# Editing an antibody Fv against a Paenibacillus BC1872 family protein

Target, a BC1872 family protein from Paenibacillus (possibly one domain of it): MTQTALTREQVLALKPGNNLDLIVAIEVMGHEPGEFKDGWIKLGPKFEGCPKRYSTDMSAAWEVIKTVQKEWAWEMKMHNTACEVDVYIGRKVYTSKNVSEAICKAALLAVLDI

Starting Fv, with VH and VL each numbered sequentially: VH: QVQLQESGPGLVAPSQSLSITCTVSGFSLTDYAVNWVRQPPGKGLEWLGMIAGNGNANYNSALKSRLSISKDNSKSQVFLKMNSLHTDDTARYYCARPYRRGLLYWGQGTTLTVSS VL: DIVLTQSPASLSASVGETVTITCRASGNIKRFFAWYQQKQGKSPQLLVYYTSRLADGVPSRFSGSGSGTQYSLKINSLQPEDFGSYYCQHYKSPPYTFGGGTKLEIK

Co-folded model of the target and the binder:
């Protein structure tokens, strides 16, 4: 991660996929960025690979919730008319039709306090 | 402006119970965890426990049978309670709030002396 | 519980020297790691969080590094105001234990 901190606008503009997953892996889940290829994380002393699919796989997204709930309250509210979910982590909220994306972005906003 | 301030009894007899209050301002207790840390005279920092925004508490493993952390969100107060005090519990007690999970904001601390 | 073994317990150095304080964890703490400075009679002050990120207002002569179980705080070009006590802490999972501390004395 560079010395320039991620802004709220930068986080909200991320699309579900490897870029959002990478930032979640580093900022929320404690992984080290990889050195061999952009978008990878360290998985062992000489082994790197892609982060888990936190923003597209609900099973991976639940690992994010289990991590943040150690310090933050969380809540999900469903909106039946738009098929959207509000995910709250602390006072931060993100609304999406993609629950995994909402978890990821709410977690980033909380952890980075943006 | 984020502020934390501890207040406690100062002096307590052995075998008695302790209650220290951390009064906070500039943030909501539902949004941030509050940590308790103590420091015996001339010694290092010892993490005692924390209470998360949702009210769940975690404790130092060696002390958890004697510790209770609770809060009143509406009064912006966090409470540290400890039973069965020993002279070894003599220390300065701090409350602290994280920023990006590091403990950036600390109170001034309050000294507890456990003595007959 | 993860135990942090901090070394050295005390250190003497001259102004202008570079010093390194180390902290070894009994288990992998995944960069959830912080350093604090405490001057005599004062509350601890956060220096570094998330292994290598400086808290606001901390001079750039301080740097943190590490991964897995090995972590370090480096102070380049030591200044008179840097003496005091230093503590490491992990926050991977409760309990968020501290290291035993390092007292840095200026010769």
């Amino acid at each position: 991660m560079t010395q320039t901190a991620l802004t709220r606008e930068q986080v909200l503009a991320l699309k579900p996929g490897n870029n959002l997953d990478l930032i979640v892996a580093i900022e929320v889940m404690g992984h080290e960025p990889g050195e061999f290829k952009d978008g990878w994380i360290k998985l062992g002393p000489k082994f790197e690979g892609c982060p888990k699919r936190y923003s597209t796989d609900m099973s991976a997204a639940w690992e994010v919730i289990k991590t943040v709930q150690k310090e933050w309250a969380w809540e999900m509210k469903m909106h039946n008319t738009a098929c959207e979910v509000d995910v709250y982590i602390g006072r931060k909220v993100y609304t999406s039709k993609n629950v995994s994306e909402a978890i990821c972005k709410a977690a980033l906003l909380a952890v980075l306090d943006i | 402006q984020v502020q934390l301030q501890e207040s406690g009894p100062g002096l307590v007899a052995p075998s008695q119970s302790l209650s220290i209050t951390c009064t906070v301002s500039g943030f909501s207790l539902t949004d941030y965890a509050v940590n308790w840390v103590r420091q015996p005279p001339g010694k290092g920092l010892e993490w005692l426990g924390m209470i998360a925004g949702n009210g769940n508490a975690n404790y130092n493993s060696a002390l958890k049978s004697r510790l209770s952390i609770s809060k009143d969100n509406s009064k912006s107060q966090v409470f540290l309670k400890m039973n069965s005090l020993h002279t070894d519990d003599t220390a300065r007690y701090y409350c602290a709030r994280p920023y990006r999970r590091g403990l950036l904001y600390w109170g001034q601390g309050t000294t507890l002396t456990v003595s007959s | 519980d993860i135990v942090l073994t901090q070394s050295p317990a005390s250190l003497s150095a001259s102004v202008g020297e570079t010093v390194t304080i180390t902290c070894r964890a009994s288990g992998n703490i995944k960069r959830f790691f912080a350093w604090y400075q405490q001057k005599q009679g004062k509350s601890p002050q956060l220096l570094v969080y998330y292994t290598s990120r400086l808290a606001d207002g901390v001079p750039s002569r301080f740097s943190g590094s590490g991964s897995g179980t090995q972590y370090s705080l480096k102070i380049n070009s030591l200044q008179p105001e840097d003496f005091g006590s230093y503590y490491c802490q992990h926050y991977k999972s409760p309990p968020y234990t501290f290291g035993g501390g390092t007292k840095l004395e200026i010769k």

All structures were predicted, and every binding outcome was inferred from them rather than measured.

## Trial 1: VH R97H

Computed binding went down sharply with VH R97H. Arg97 in CDR-H3 had only grazed the target's Asp113, yet the histidine variant could not be placed reliably on the target. So faint a contact did not explain the loss; the arginine may have supported the loop's shape or supplied useful positive charge.

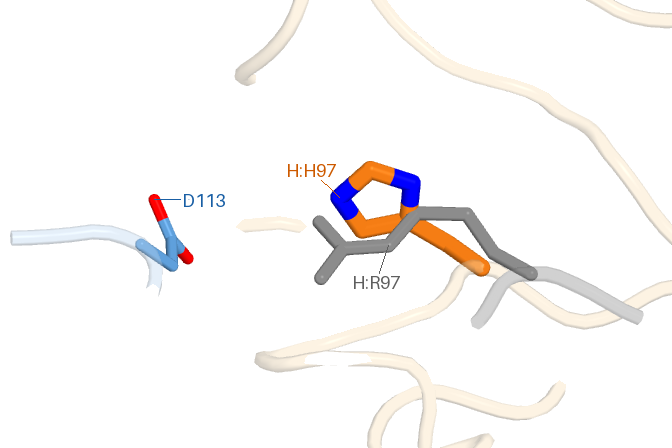
VH R97H beside target Asp113, with the old side chain in gray, the new one in orange and the target in blue. Throughout, dashed lines are the polar contacts of just the one model drawn; the text goes by what most predictions agree on, which may be fewer bonds.

## Trial 2: VL R31N

VL R31N was predicted to impair binding. In CDR-L1, Arg31 had rested against the target's loop residue Glu32, whereas asparagine only brushed Gly30, His31 and Glu32. A long, positive side chain probably suited this acidic spot better than a short, neutral one.

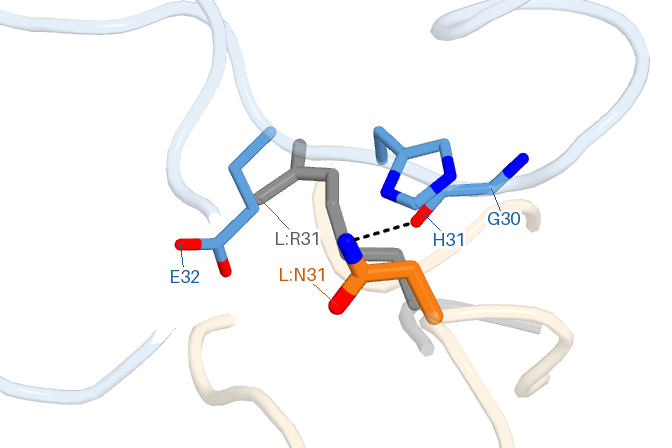
VL R31N with target Gly30, His31 and Glu32.

## Trial 3: VH R101Y

With VH R101Y, computed binding went up, and the variant became the parent sequence. Arg101 in CDR-H3 had lain against the target's Glu71 and Trp72 and formed a salt bridge with Glu71. Tyrosine gave up that bridge but stayed against Glu71, reached Val111 and hydrogen-bonded to the backbone of Val28. Its ring and hydroxyl apparently fitted well among these helical residues.

Elsewhere, VH Ala33 gained a backbone-to-backbone hydrogen bond with target Glu71, VL Lys30 bonded to the backbone of target Met29, and VH Asp31 met target Gly90. VH Ala52 lost contact with Glu71.

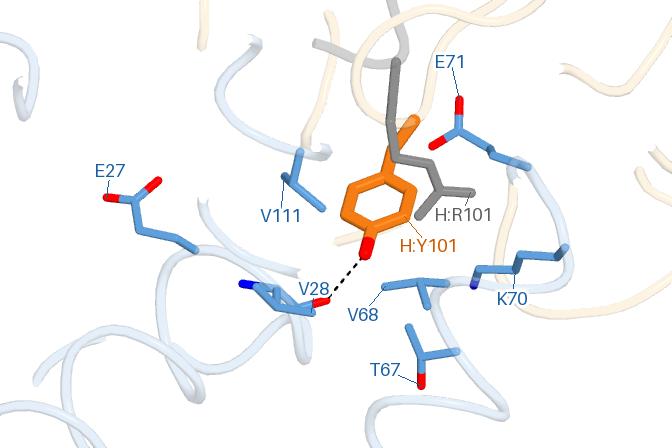
VH R101Y among target Val28, Glu71 and Val111.

## Trial 4: VH T30I, VH R100I and VL K30N

Together, VH T30I, VH R100I and VL K30N were predicted to impair binding severely, leaving no dependable model of the complex. VH Thr30 had scarcely reached the target's Ala73. VH Arg100 had hydrogen-bonded to the backbone of target Val111 and leaned on Leu112, while VL Lys30 had bonded to the backbone of target Met29 and touched Gly30. Removing these long, positive donors was a plausible cause, but no edit could be blamed individually.

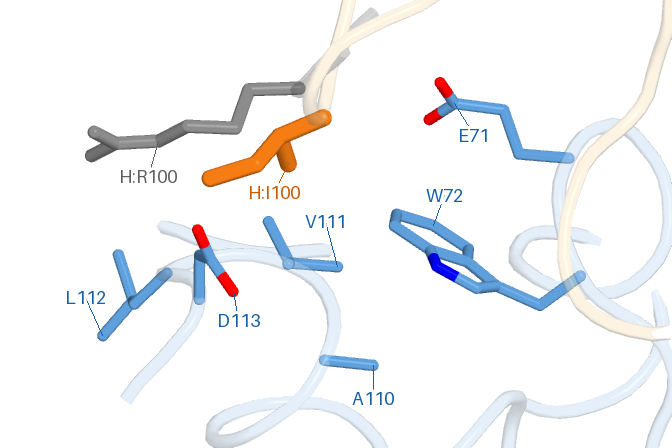
VH R100I, laid onto the parent's pose, near target Val111, Leu112 and Asp113.

## Trial 5: VL F32H

VL F32H sent computed binding steeply down. Phe32 in CDR-L1 had covered the target's Met29 and Gly30, where a helix gives way to a loop. With histidine, the binding arrangement became uncertain. Its smaller, more polar ring was probably a poor partner for the nonpolar methionine.

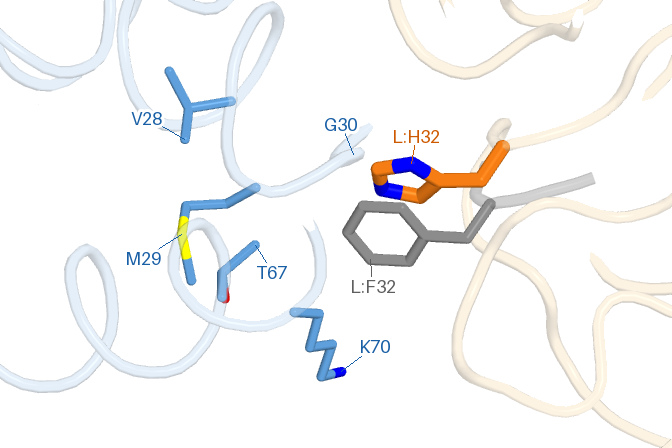
VL F32H with target Met29 and Gly30.

## Trial 6: VH Y101Q

A large drop in computed binding followed VH Y101Q. Tyr101 had bonded to the backbone of the target's Val28 while contacting Glu71 and Val111, but glutamine yielded no trustworthy placement. Since glutamine can also donate hydrogen bonds, that ability alone seemed insufficient, and nonpolar bulk may have mattered.

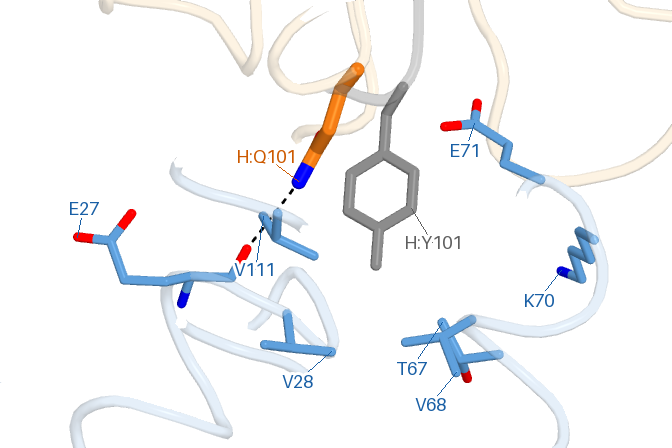
VH Y101Q among target Val28, Glu71 and Val111.

## Trial 7: VH P98H

VH P98H was predicted to impair binding greatly. Pro98 had sat against the target's Glu71, and the histidine variant had no convincing docked structure. Proline restricts its own backbone, so the edit may have loosened CDR-H3, or the larger side chain may have crowded the glutamate.

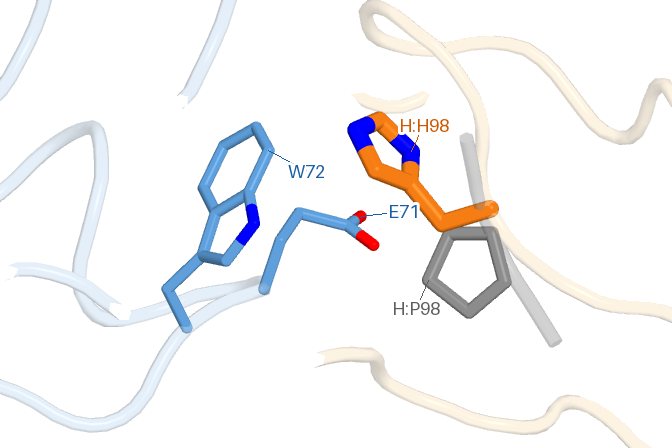
VH P98H beside target Glu71 and Trp72.

## Trial 8: VL Y50F

Computed binding fell heavily with VL Y50F, which removed only a hydroxyl from CDR-L2. Tyr50 had hydrogen-bonded to the backbones of the target's Ile26 and Gly30 and lain against these residues and Glu27. Phenylalanine merely contacted Val28 and Gly30.

The effects spread to CDR-H3: VH Tyr101 lost its bond to target Val28, and VH Tyr99 and Arg100 left target Asp113 and Leu112, respectively. New contacts, including a salt bridge from VH Arg100 to target Glu27, did not compensate. In this parent sequence, the hydroxyl appeared to help seat the ring at the helix end.

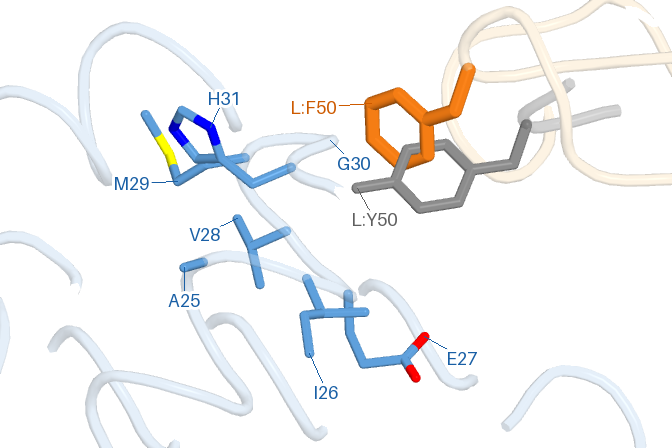
VL Y50F with target Ile26, Glu27, Val28 and Gly30.

## Trial 9: VL Y50L

VL Y50L also lowered computed binding, though less than phenylalanine had. Leucine lacked the tyrosine's backbone hydrogen bonds and touched only the target's Gly30, while CDR-H3 lost contacts with target Val111, Leu112 and Asp113. VH Arg100 again paired with target Glu27. In addition, target Glu32 gained a salt bridge from VL Arg31 and a hydrogen bond from VL Ser52, which may have softened the loss.

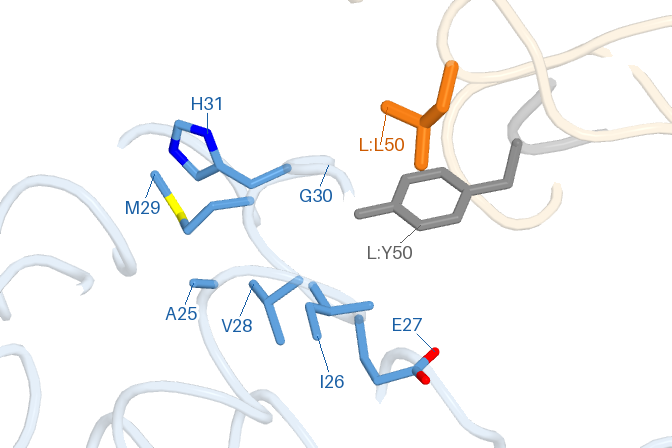
VL Y50L with target Ile26, Glu27 and Gly30.

## Trial 10: VH Y32V

VH Y32V was predicted to improve binding and was carried into the parent sequence. Tyr32 in CDR-H1 had leaned on the target's Trp72, whereas valine made only glancing contact with Glu71. The backbone of VH Arg100 gained a hydrogen bond to that glutamate, and VL Tyr91 lost contact with it. Valine's own contacts did not account for the gain; a smaller side chain may have let CDR-H3 settle more favorably.

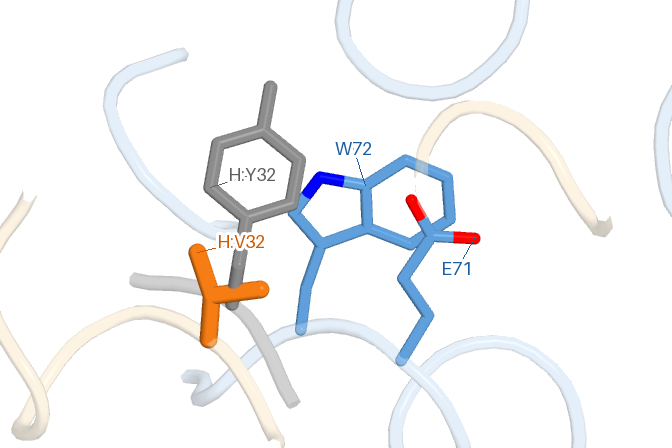
VH Y32V beside target Glu71 and Trp72.

## Trial 11: VL Y50R

Under VL Y50R, computed binding went down substantially. Tyr50 had been bonding to the backbones of the target's Ile26, Glu27 and Gly30. Arginine kept only the bond to Glu27 and lost the ring's close fit against Glu27 and Gly30. VL Lys30 also let go of target Met29 and Gly30, and VL Arg31 traded a bond to the target's Ile26 backbone for a salt bridge with Glu32. A flexible, charged donor apparently could not replace the snug contact at Gly30.

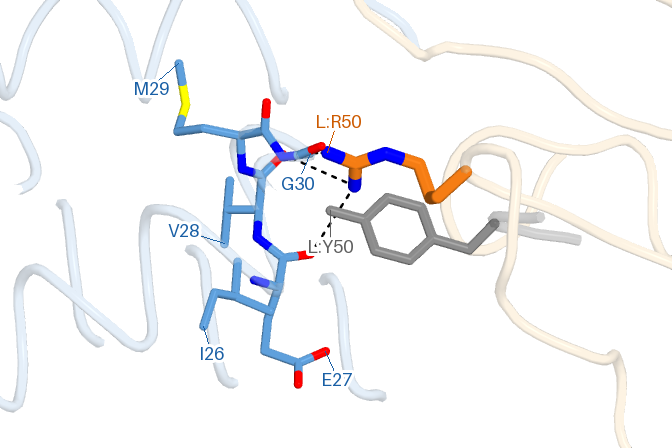
VL Y50R with target Ile26, Glu27 and Gly30.

## Trial 12: VH Y101I

Computed binding was essentially unchanged by VH Y101I, so the parent sequence kept tyrosine. Tyr101 had bonded to the target's Val28 backbone, contacted Lys70 and Val111, and used its own backbone to bond to Glu71. Isoleucine hardly reached Lys70, and the Fv shifted on the target.

In the new pose, VH Arg97 formed a salt bridge with target Glu71, VH Asp31 met target Trp72, and VH Arg100 bonded to the target's Glu27 backbone. Contacts with target Leu112 and Asp113 were lost. The rearrangement seemed to offset the missing ring, so the tie did not imply that isoleucine filled the same role.

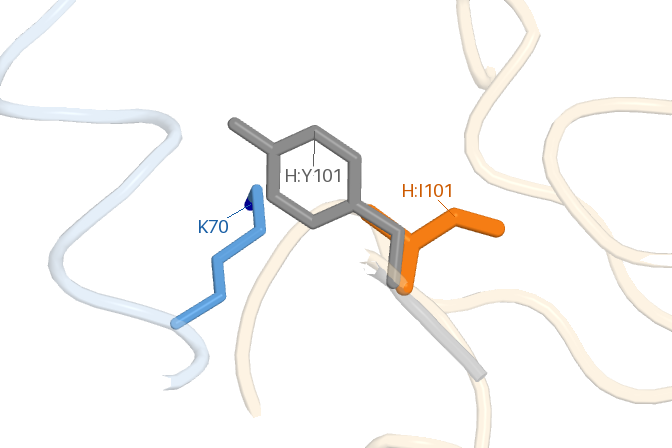
VH Y101I near target Lys70, with the old binder laid onto the new pose.

## Trial 13: VH A33N, VL Y50I and VL Y91I

Combining VH A33N, VL Y50I and VL Y91I raised computed binding, and all three entered the parent sequence. VH Asn33 kept alanine's backbone pairing with the target's Glu71, nestled against that residue, and added hydrogen bonds to the backbones of Gln69 and Lys70. An amide is well suited to carbonyls exposed at a helix end. In CDR-L3, VL Ile91 retained a bond from its backbone to target Lys70 and added close contact with it. VL Ile50 gave up the tyrosine's hydrogen bonds and touched only target Gly30.

VH Tyr101 gained contact with target Thr67 and Glu71, and VH Arg100 paired with target Glu27, while CDR-H3 released target Leu112 and Asp113. No edit was tested alone. Given the earlier losses at VL position 50, isoleucine there may simply have been tolerated because of gains around target Lys70.

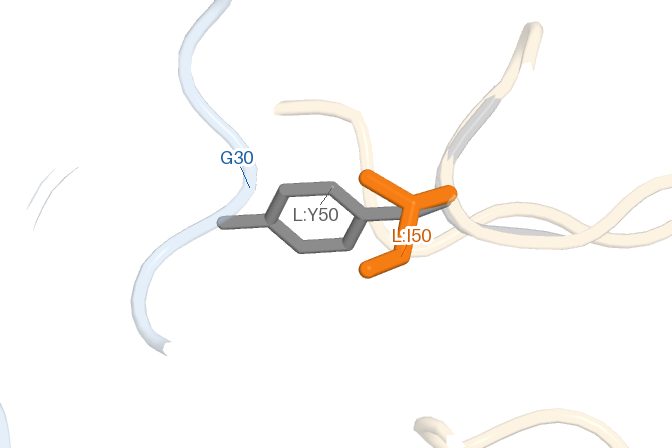
VL Y50I near target Gly30, with the old binder laid onto the new pose.

## Trial 14: VH N33R, VH R100Q and VL Y96R

The set of VH N33R, VH R100Q and VL Y96R was predicted to impair binding badly, and no credible complex emerged. VH Asn33 had bonded along the target's backbone from Gln69 to Glu71, where arginine may have been too large. Glutamine could not reproduce the salt bridge from VH Arg100 to target Glu27. VL Tyr96 had only skimmed target Lys70, but arginine risked charge repulsion there. These possibilities could not be separated.

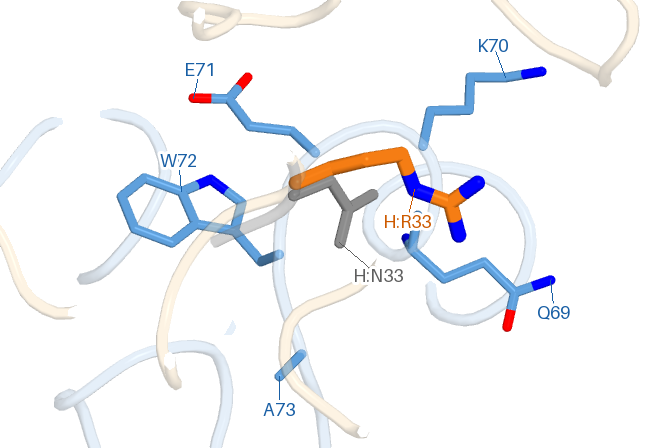
VH N33R, laid onto the parent's pose, near target Gln69, Lys70 and Glu71.

## Trial 15: VL K92D

VL K92D left computed binding about level and was not kept. Lysine and aspartate at this CDR-L3 position each hydrogen-bonded to the target's Lys70 through their own backbone. That probably explained why reversing the side chain's charge mattered so little.

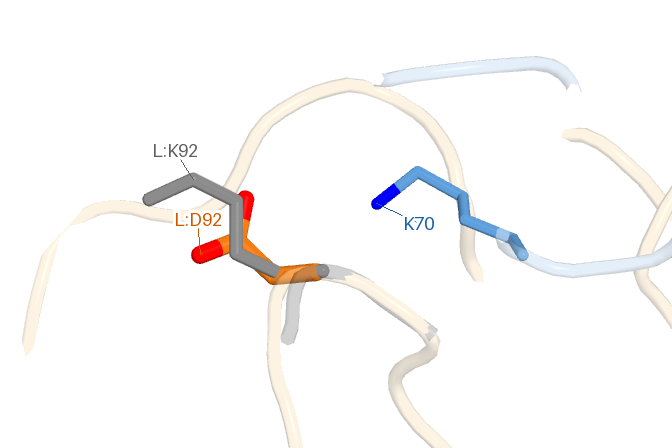
VL K92D beside target Lys70.

## Trial 16: VH R100F

Computed binding went far down with VH R100F, and the Fv's position could no longer be predicted with confidence. Arg100 had formed a salt bridge with the target's Glu27, lain against Val111 and bonded to its backbone, and reached Glu71 through its own backbone. Phenylalanine offered bulk without charge or side-chain donors. This single edit suggested that arginine's polar tip mattered, consistent with the losses in the combinations containing R100I and R100Q.

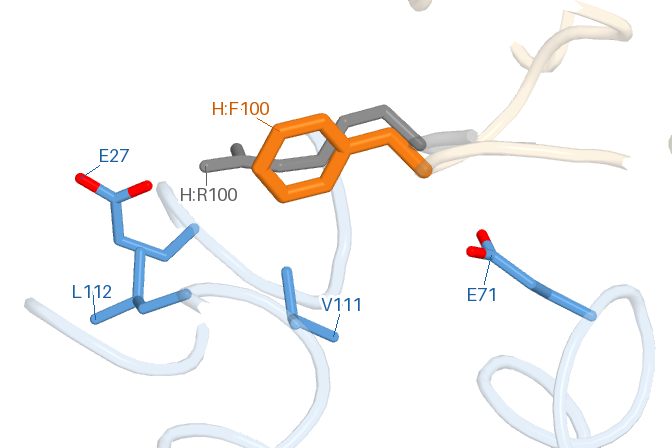
VH R100F, laid onto the parent's pose, among target Glu27, Glu71, Val111 and Leu112.

## Trial 17: VH Y101W

VH Y101W was predicted to impair binding. Tryptophan kept the tyrosine's contacts with the target's Thr67 and Lys70 and its backbone bond to Glu71, and added contact with Val28 and Val111. However, its side chain bonded to the backbone of Thr67 instead of Val28. VH Val32 also lost contact with target Glu71, as did VL Ile91 with target Lys70. The larger ring may have gained surface at its neighbors' expense.

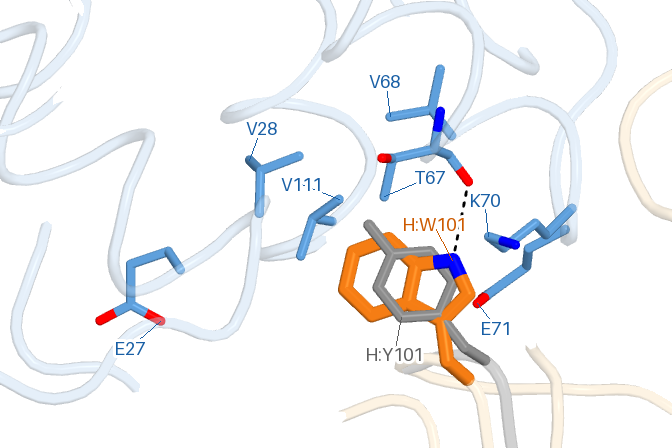
VH Y101W among target Val28, Thr67, Lys70, Glu71 and Val111.

## The resulting design

The best design came from trial 13 and carried VH Y32V, A33N and R101Y with VL Y50I and Y91I. Its computed binding was far above that of the starting Fv, and its interface was predicted with confidence.

Sequence: VH: QVQLQESGPGLVAPSQSLSITCTVSGFSLTDVNVNWVRQPPGKGLEWLGMIAGNGNANYNSALKSRLSISKDNSKSQVFLKMNSLHTDDTARYYCARPYRYGLLYWGQGTTLTVSS VL: DIVLTQSPASLSASVGETVTITCRASGNIKRFFAWYQQKQGKSPQLLVYITSRLADGVPSRFSGSGSGTQYSLKINSLQPEDFGSYYCQHIKSPPYTFGGGTKLEIK

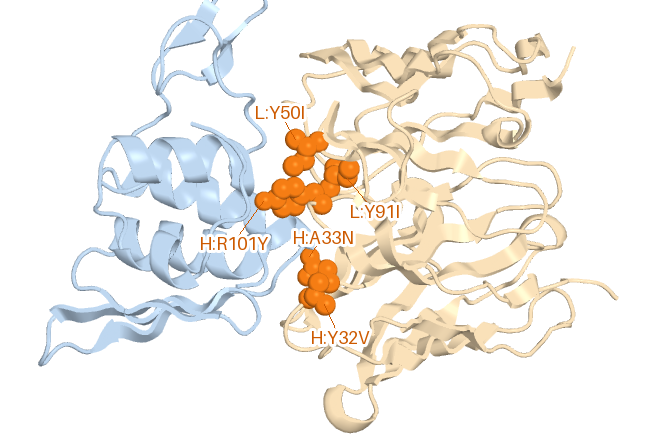
The whole final complex, with the target in pale blue, the binder in pale orange and side chains that differ from the start as orange spheres.

## What the predictions favor for this target

The modelled interface centered on the target's Lys70 and Glu71. VH Arg97 formed a salt bridge with Glu71, VH Pro98 and Val32 sat against it, and the backbones of VH Asn33, Arg100 and Tyr101 bonded to it. VL Ile91 and Lys92 held Lys70 through their backbones. Around this center, the predictions favored arginine at VH 97, proline at VH 98 and a smaller side chain than tyrosine at VH 32. Asparagine at VH 33 and isoleucine at VL 91 were supported only in combination, while VL 92 tolerated either charge.

Beside the target's Glu27, Val28 and Val111, the predictions favored a long, positive donor at VH 100 and tyrosine at VH 101, where isoleucine matched it only in a shifted pose. Along target Met29 to Glu32, they favored a nonpolar ring at VL 32 and arginine at VL 31. VL Arg53, never edited, supplied the final salt bridge to target Glu32. VL 50 depended on context: tyrosine beat every single replacement tried, and isoleucine succeeded as part of a set.

The predictions argued against histidine at VH 97, VH 98 or VL 32, removal of the arginine at VH 100 or VL 31, and glutamine or tryptophan at VH 101. New salt bridges appeared in several designs with lower computed binding, so they were a poor guide on their own. Overall, the predictions favored closely fitting side chains that preserved hydrogen bonding around the target's helix ends.